The starting design is a 79-residue minibinder of three helices, modelled against a DUF3019 domain-containing protein from Ferrimonas balearica.

Target sequence: MPWLFVLMLLALPVQADESGWLSEFQLRPSECLIPKLAPGCQVVIDFYWQLTQATTVCLYREDEKTPLYCSDNQEVRTRHRFELQQSTRFHLRLEQPPYPSAVRQFDLMRHLHHELRRRRKPPWSLT

Starting binder sequence: QDEYEKNFKPFLRKALKFYLKQRKKYRETGEIDREKLYDIQDSLIEFYEYFQYRSKPEDEEKLKILRILIFRIEELLEQ

Backbone model:
């Protein structure tokens, strides 16, 4: 029995407490796949969130001090264009002490595809 | 009306089927059809780029499925 308790503690994720103020927080798209040598990904991210009640929250990129967007609305959709060179975290912060936050990551992934072939045929027409 | 959307599922099924056949061939003989695996990977990447550029919420699952298969093919090509 004691070893099961230890295993449960090791298996439990460390989670920020979001349930009191946040119903939903999504990034769309949430990923970008680029060639290994590409400099980065240009993307428009559609941020969507729904709060349990209307209150002030702000959206931040990584550890930046200036928010990307702030709103008092219970339901928010806002779009922002980025040029990203690596996976990037976005924080939605409740602007009341103790300032809890939810974190979502945009994943930038690189593939090892060698030189792309330029084709005049649609991609679904394999010979 | 959207030719990419229309052709996505049929192509994905063909690509997956071919990948599984090549994975089995590799296990049994150590050989794979590299030329066709690259052609299929190129096509999957073109589908990915199309849906990524289009940036519709309903395409999020398509991006994930495409990414998984692209990396599975890449893994097979690297041996």
């Amino acid at each position: 029995m004691p070893w099961l308790f230890v295993l449960m503690l090791l298996a439990l994720p460390v989670q920020a407490d979001e349930s009191g103020w946040l119903s939903e927080f999504q990034l769309r798209p949430s990923e970008c796949l680029i060639p290994k040598l590409a400099p980065g990904c240009q993307v428009v991210i559609d941020f969507y969130w729904q709060l349990t009640q209307a209150t002030t929250v702000c959206l931040y990129r990584e550890d930046e001090k200036t928010p990307l967007y702030c709103s008092d609305n219970q339901e928010v959709r806002t779009r922002h264009r980025f040029e990203l060179q690596q996976s990037t975290r976005f924080h939605l912060r409740l602007e009341q002490p103790p300032y809890p936050s939810a974190v979502r990551q945009f994943d930038l992934m690189r593939h090892l595809h060698h030189e792309l072939r330029r084709r005049r045929k649609p991609p679904w027409s394999l010979t | 009306q959207d030719e990419y959307e229309k052709n996505f599922k049929p192509f994905l099924r063909k690509a997956l089927k071919f990948y599984l056949k090549q994975r089995k061939k590799y296990r049994e003989t150590g050989e794979i059809d590299r030329e066709k695996l690259y052609d299929i990977q190129d096509s999957l990447i073109e589908f990915y780029e199309y849906f990524q550029y289009r940036s519709k919420p309903e395409d999020e699952e398509k991006l994930k499925i495409l990414r998984i298969l692209i990396f599975r093919i890449e893994e097979l090509l690297e041996q």

Binder helix 1 rests against W124 in a loop near the target's C-terminus. Helix 2 runs from the target's H113 and R119 region to a strand carrying E31, C32 and L33, where binder Y48 sits. Helix 3 reaches from target R28 and S30 across that strand to the stretch from M109 to L112. Every structure and every statement about binding here is a prediction drawn from a computed interface, not a measurement.

## Round 1: E74D

Put simply, E74D is predicted to make this binder stick to the target less tightly. The shorter acid on helix 3 still lies against target H111 and L112 and hydrogen-bonds to the L112 backbone. Farther off, binder E60 loses a hydrogen bond to target S30, but the local contacts do not explain the decline.

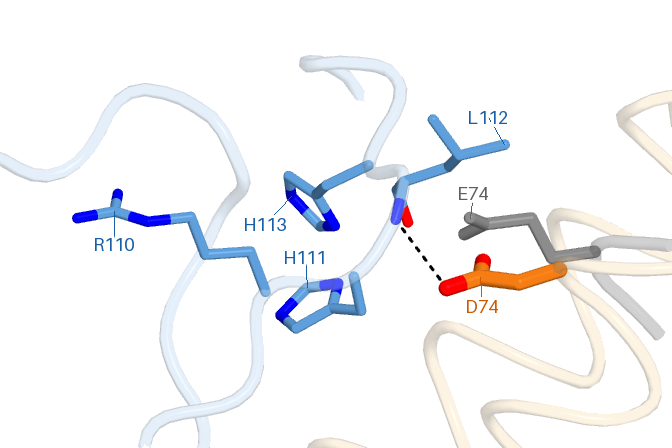
E74D near target R110, H111, L112 and H113, with the old side chain gray, the new one orange and target residues blue. Throughout, dashed lines are the polar contacts of just the one model drawn; the text goes by what most predictions agree on, which may be fewer bonds.

## Round 2: I45V

With I45V, the modelled complex seems more loosely bound. In the parent sequence, the best design so far, I45 on helix 2 leans on target H113. Valine is one carbon smaller and may fill that space less well, though the variant cannot be placed reliably enough to tell.

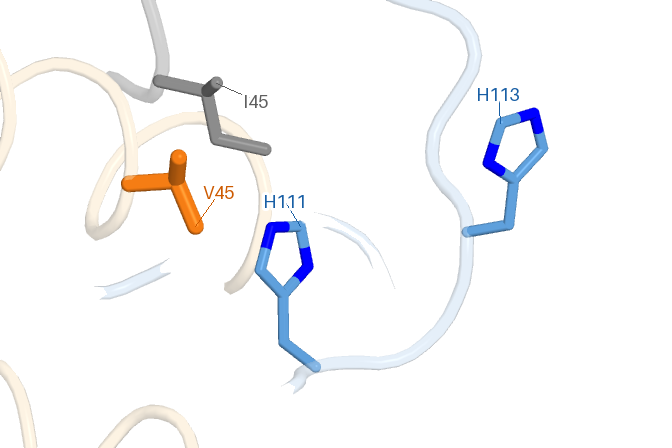
I45V beside target H111 and H113.

## Round 3: R67Q and F71M

The R67Q and F71M variant is expected to show much weaker binding than the parent sequence. Binder R67 forms a salt bridge with target E31 and touches M109, while binder F71 covers target L33, M109, R110 and H111. The variant's pose is uncertain. Losing the charge, the aromatic ring or both could account for the drop.

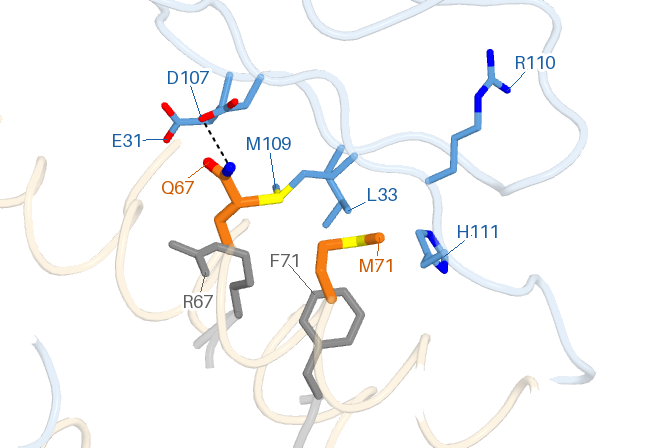
R67Q and F71M with target E31, L33, D107, M109, R110 and H111.

## Round 4: E74R

There is reason to expect that E74R makes binding to the target weaker. The original glutamate can accept a hydrogen bond from the backbone of target L112, whereas arginine's side chain is a longer, positively charged donor. No dependable pose emerges, but together with E74D this suggests that both reach and charge matter here.

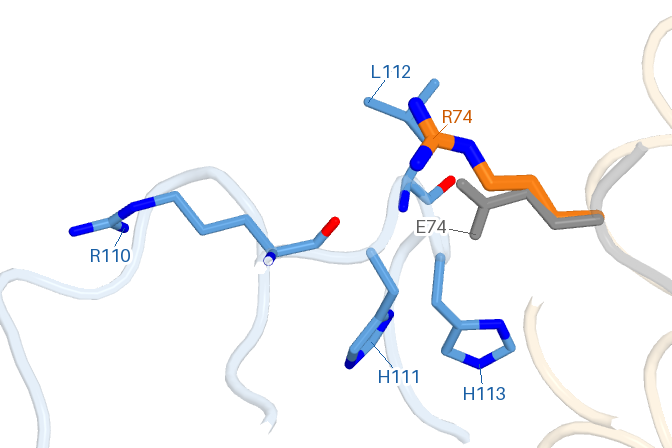
E74R laid onto the parent's pose, with target R110, H111, L112 and H113.

## Round 5: F71Q and E74L

F71Q with E74L is a large predicted loss for binding. A polar amide replaces the ring lying on target L33 and M109, and leucine's side chain cannot keep the hydrogen bond to the target's L112 backbone. Each site plausibly gets the opposite of the chemistry it suits, but the new contacts are unresolved and the effects cannot be separated.

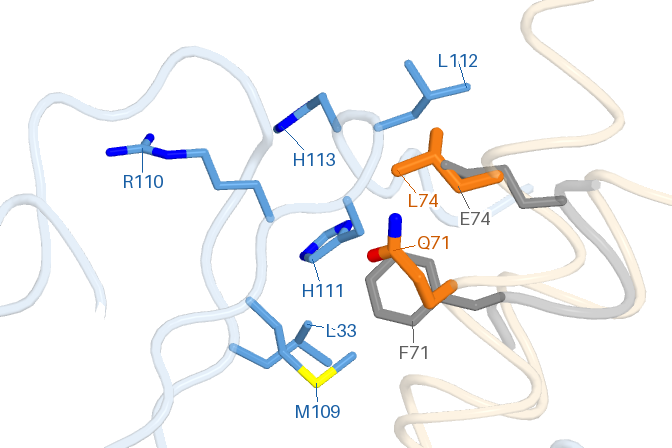
F71Q and E74L among target L33, M109, R110, H111, L112 and H113.

## Round 6: E35P and Y48D

Put simply, E35P and Y48D are predicted to make the binder stick far less tightly. Binder E35 has no lasting target contact, while Y48 hydrogen-bonds to target E31 and rests on C32 and L33. Without a reliable pose, the causes are inferred: aspartate would put a negative charge near target E31, and proline could distort helix 2.

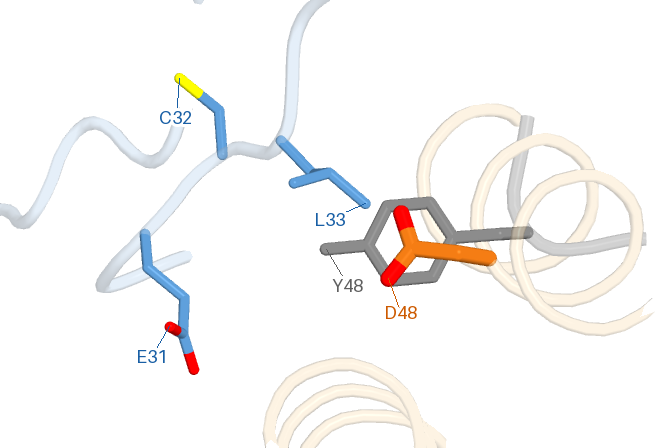
Y48D next to target E31, C32 and L33.

## Round 7: Y48V and R67V

With Y48V and R67V, the computed complex seems much more loosely bound. Both original side chains engage target E31, one through a hydroxyl and the other through a positive charge. Short, nonpolar valines offer neither, so E31 probably loses these partners, although the variant settles into no clear position.

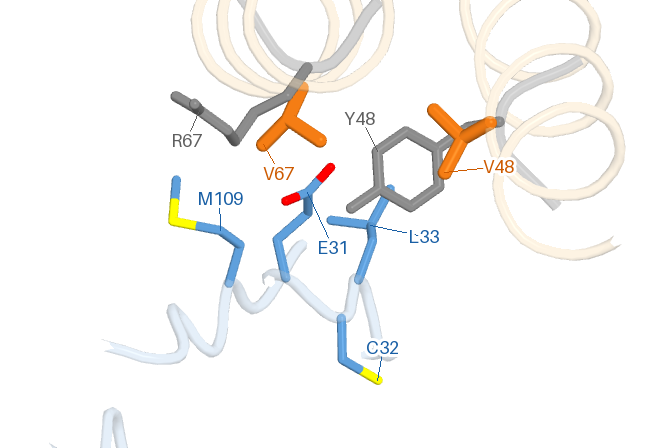
Y48V and R67V with target E31, C32, L33 and M109.

## Round 8: E60I

The E60I variant is expected to bind much more weakly than the parent sequence. Binder E60, early in helix 3, hydrogen-bonds to the backbone and side chain of target S30. Isoleucine's side chain cannot do this, and the variant has no trustworthy pose. In this parent, those bonds may be what secures this end of the interface.

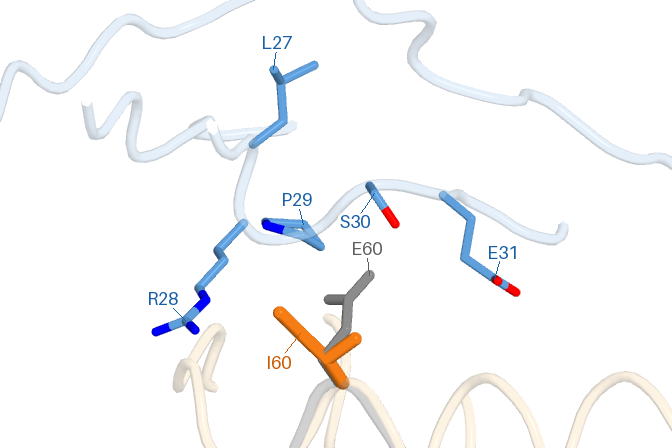
E60I superimposed on the parent's pose, with target L27, R28, P29, S30 and E31.

## Round 9: Q41A

There is reason to expect that Q41A makes binding stronger, and it becomes the first change carried forward. Binder Q41 on helix 2 hydrogen-bonds to target H113, while alanine makes no steady contact. Binder S43 and E46 also lose their links to target R119, and binder I70 comes off target L33. These losses do not explain the gain; perhaps a smaller residue leaves H113 more room.

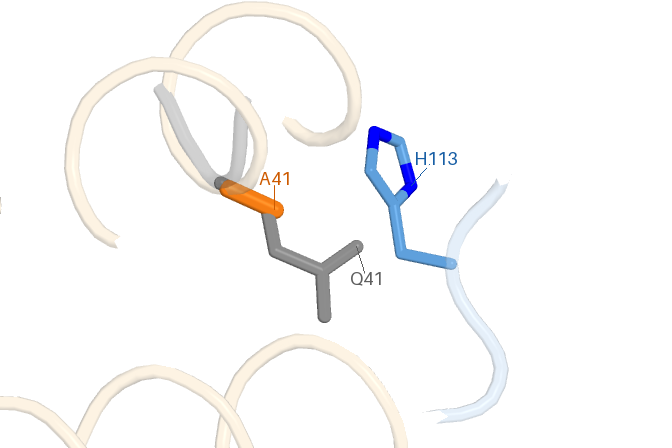
Q41A beside target H113.

## Round 10: Y4F and Y48R

Y4F with Y48R is a large loss for predicted binding. Binder Y4 lies against target P123 and W124, and binder Y48 bonds to target E31 while covering L33. The variant cannot be positioned with confidence. Phenylalanine keeps a ring at position 4, so losing the ring at 48 is the likelier cause, even though arginine could in principle pair with E31. Neither change is tested alone.

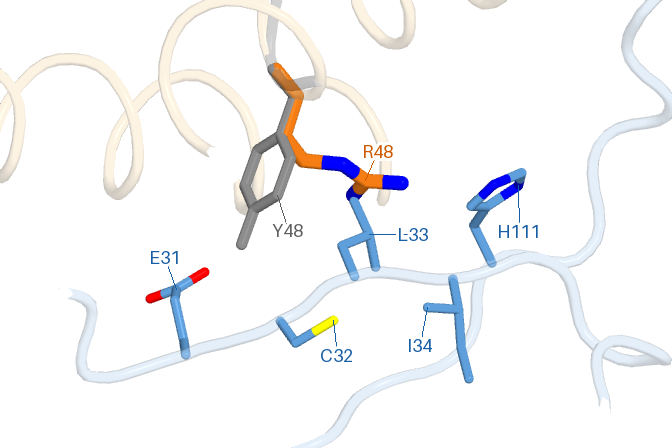
Y48R laid onto the parent's pose, with target E31, C32, L33, I34 and H111.

## Round 11: D42S and S55N

Put simply, D42S and S55N are predicted to make the binder stick more tightly, and both join the parent sequence. In the binder loop before helix 3, S55 only grazes target R28 and P29. Asparagine's longer amide lies against R28, and the residue hydrogen-bonds to both its side chain and its backbone. Position 42 trades a hydrogen bond to target H113 for one to the R117 backbone.

Elsewhere, binder S43 regains its bond to target R119, and binder I45 and Q52 reach target L116 and P29, respectively. The new hold on R28 is an appealing explanation, but either change could contribute.

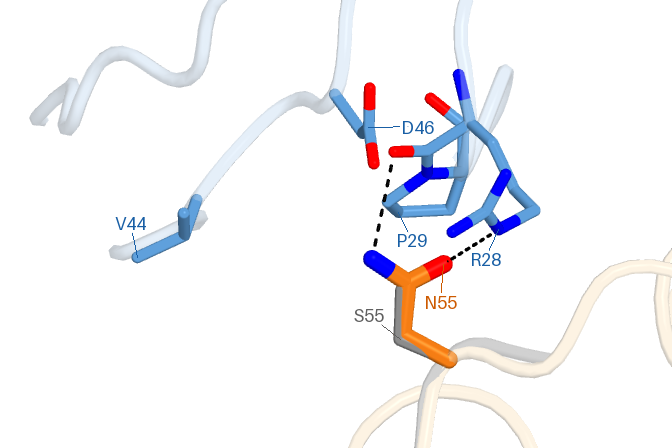
S55N with target R28, P29, V44 and D46.

## Round 12: S42D and E60D

With S42D and E60D, the modelled complex seems more loosely bound, so neither is kept. The restored D42 bonds to target H113 and forms a salt bridge with R117. The shorter D60 pairs with target R28 but gives up P29 and the bonds to S30. Binder E35 also loses a salt bridge to target R117, and binder Y38 and I45 lose contacts with target H113. The new charge pairs apparently do not make up for what is displaced.

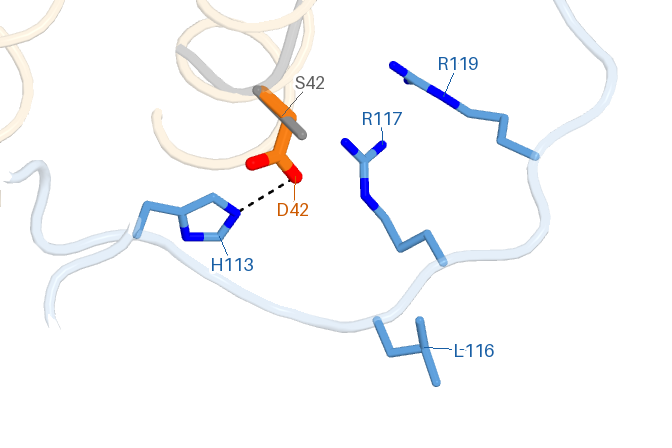
S42D among target H113, L116, R117 and R119.

## Round 13: P57N and E60V

The P57N and E60V variant is expected to show binding on par with the parent sequence, which stays as it is. Binder N57 keeps proline's contact with target R28 and adds a hydrogen bond to it. V60 still touches R28 but loses target P29 and S30. The contrast with E60I suggests that bonds to R28 from binder N55 and N57 may make the S30 bonds less necessary, though valine could also simply fit better than isoleucine.

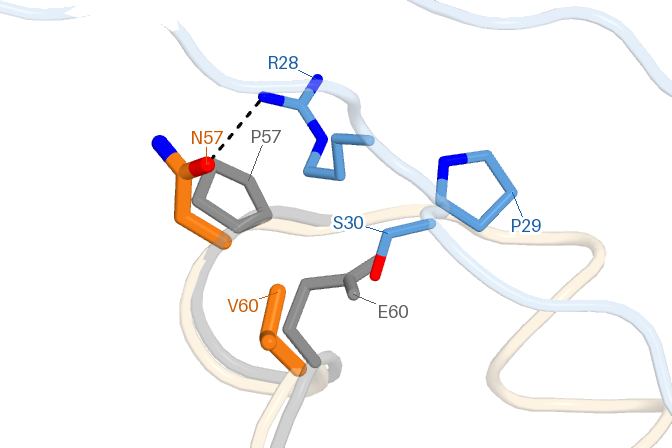
P57N and E60V near target R28, P29 and S30.

## Round 14: Q52F and I70V

There is reason to expect that Q52F and I70V make binding stronger, and both are carried forward. Binder Q52 touches only target P29, whereas phenylalanine spreads over P29, C32 and V43, a largely nonpolar patch suited to a ring. Position 70 stays at the fringe, brushing target H111. Binder Y48 gains a hydrogen bond to the target's L33 backbone, while binder N55 loses its bond to the R28 backbone. The contacts point toward F52, although its effect is not isolated.

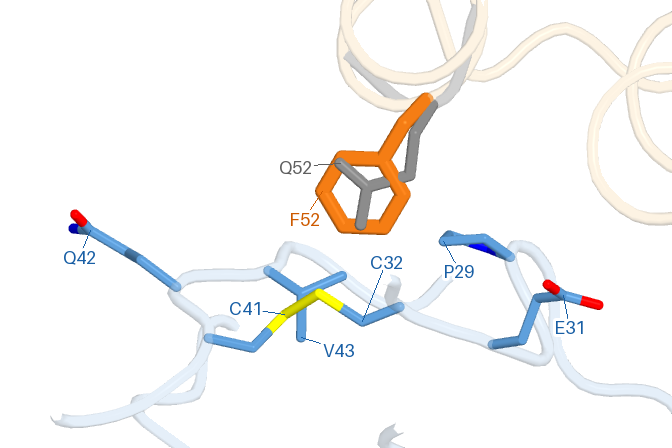
Q52F with target P29, E31, C32, C41, Q42 and V43.

## Round 15: F11M and K64D

F11M with K64D is a large predicted loss for binding, and the pair is dropped. On helix 1, methionine touches target L126 in place of the ring's contact with W124. On helix 3, a lysine that skims target S30 and E31 becomes an acid close to E31, where repulsion is likely. Binder D39, Y48 and F52 also lose their contacts with target L126, the L33 backbone and V43, respectively. Either change could be responsible.

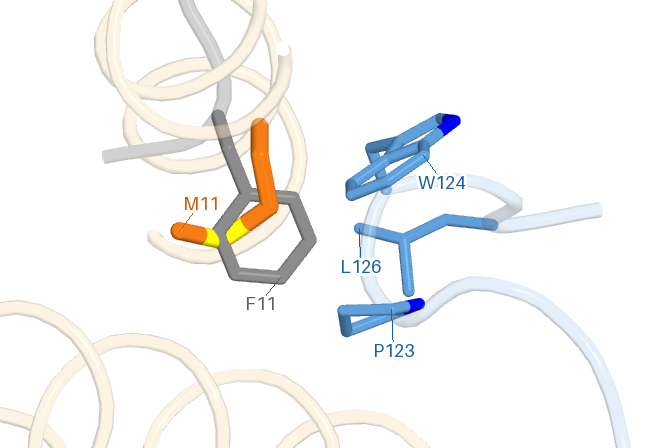
F11M beside target P123, W124 and L126.

## Round 16: Y38F

Put simply, Y38F is predicted to leave the binder sticking about as tightly as before, and the parent sequence keeps tyrosine. Without the hydroxyl, the bond to the target's E115 backbone disappears, and a backbone bond to H113 goes too, but the ring lies against H113 and H114. Binder L63 picks up target E31, while binder A41 loses a contact it has by now made with H113. The hydroxyl appears dispensable.

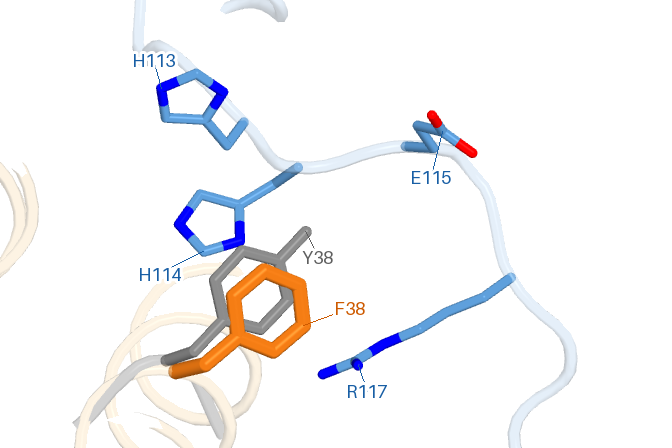
Y38F with target H113, H114, E115 and R117.

## The resulting design and what the target favors

The best design carries Q41A, D42S, Q52F, S55N and I70V. It is predicted to bind far better than the start, with a confidently modelled interface.

Final binder sequence: QDEYEKNFKPFLRKALKFYLKQRKKYRETGEIDREKLYDIASSLIEFYEYFFYRNKPEDEEKLKILRILVFRIEELLEQ

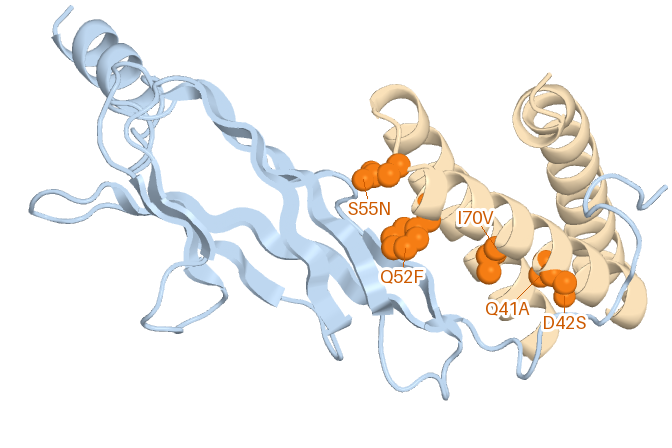
The whole final complex, with the target pale blue, the binder pale orange and side chains that differ from the start as orange spheres.

The predictions favor a core built around target E31, L33 and M109: tyrosine at binder position 48 to pack and hydrogen-bond, arginine at 67 to pair with E31, and phenylalanine at 71 to cover the nonpolar surface. Every variant altering these fares much worse, though always with two changes at once. Single changes support glutamate at binder position 74 against the target's L112 backbone, and isoleucine at 45 and a small residue at 41 beside target H113.

Around target R28 and P29, the models favor an aromatic ring at binder position 52 and a hydrogen-bonding amide at 55, each adopted alongside another change. Glutamate at 60 suits target S30, although valine is tolerated with asparagines at 55 and 57. Binder Y4, F11 and F47 supply rings around target W124, while position 38 accepts tyrosine or phenylalanine.

The predictions argue against placing acids near target E31, removing the core aromatic rings, shortening binder I45 or E74, and reversing the charge at 74. They also give no automatic reward for a new salt bridge, whose value appears to depend on the contacts given up to make it.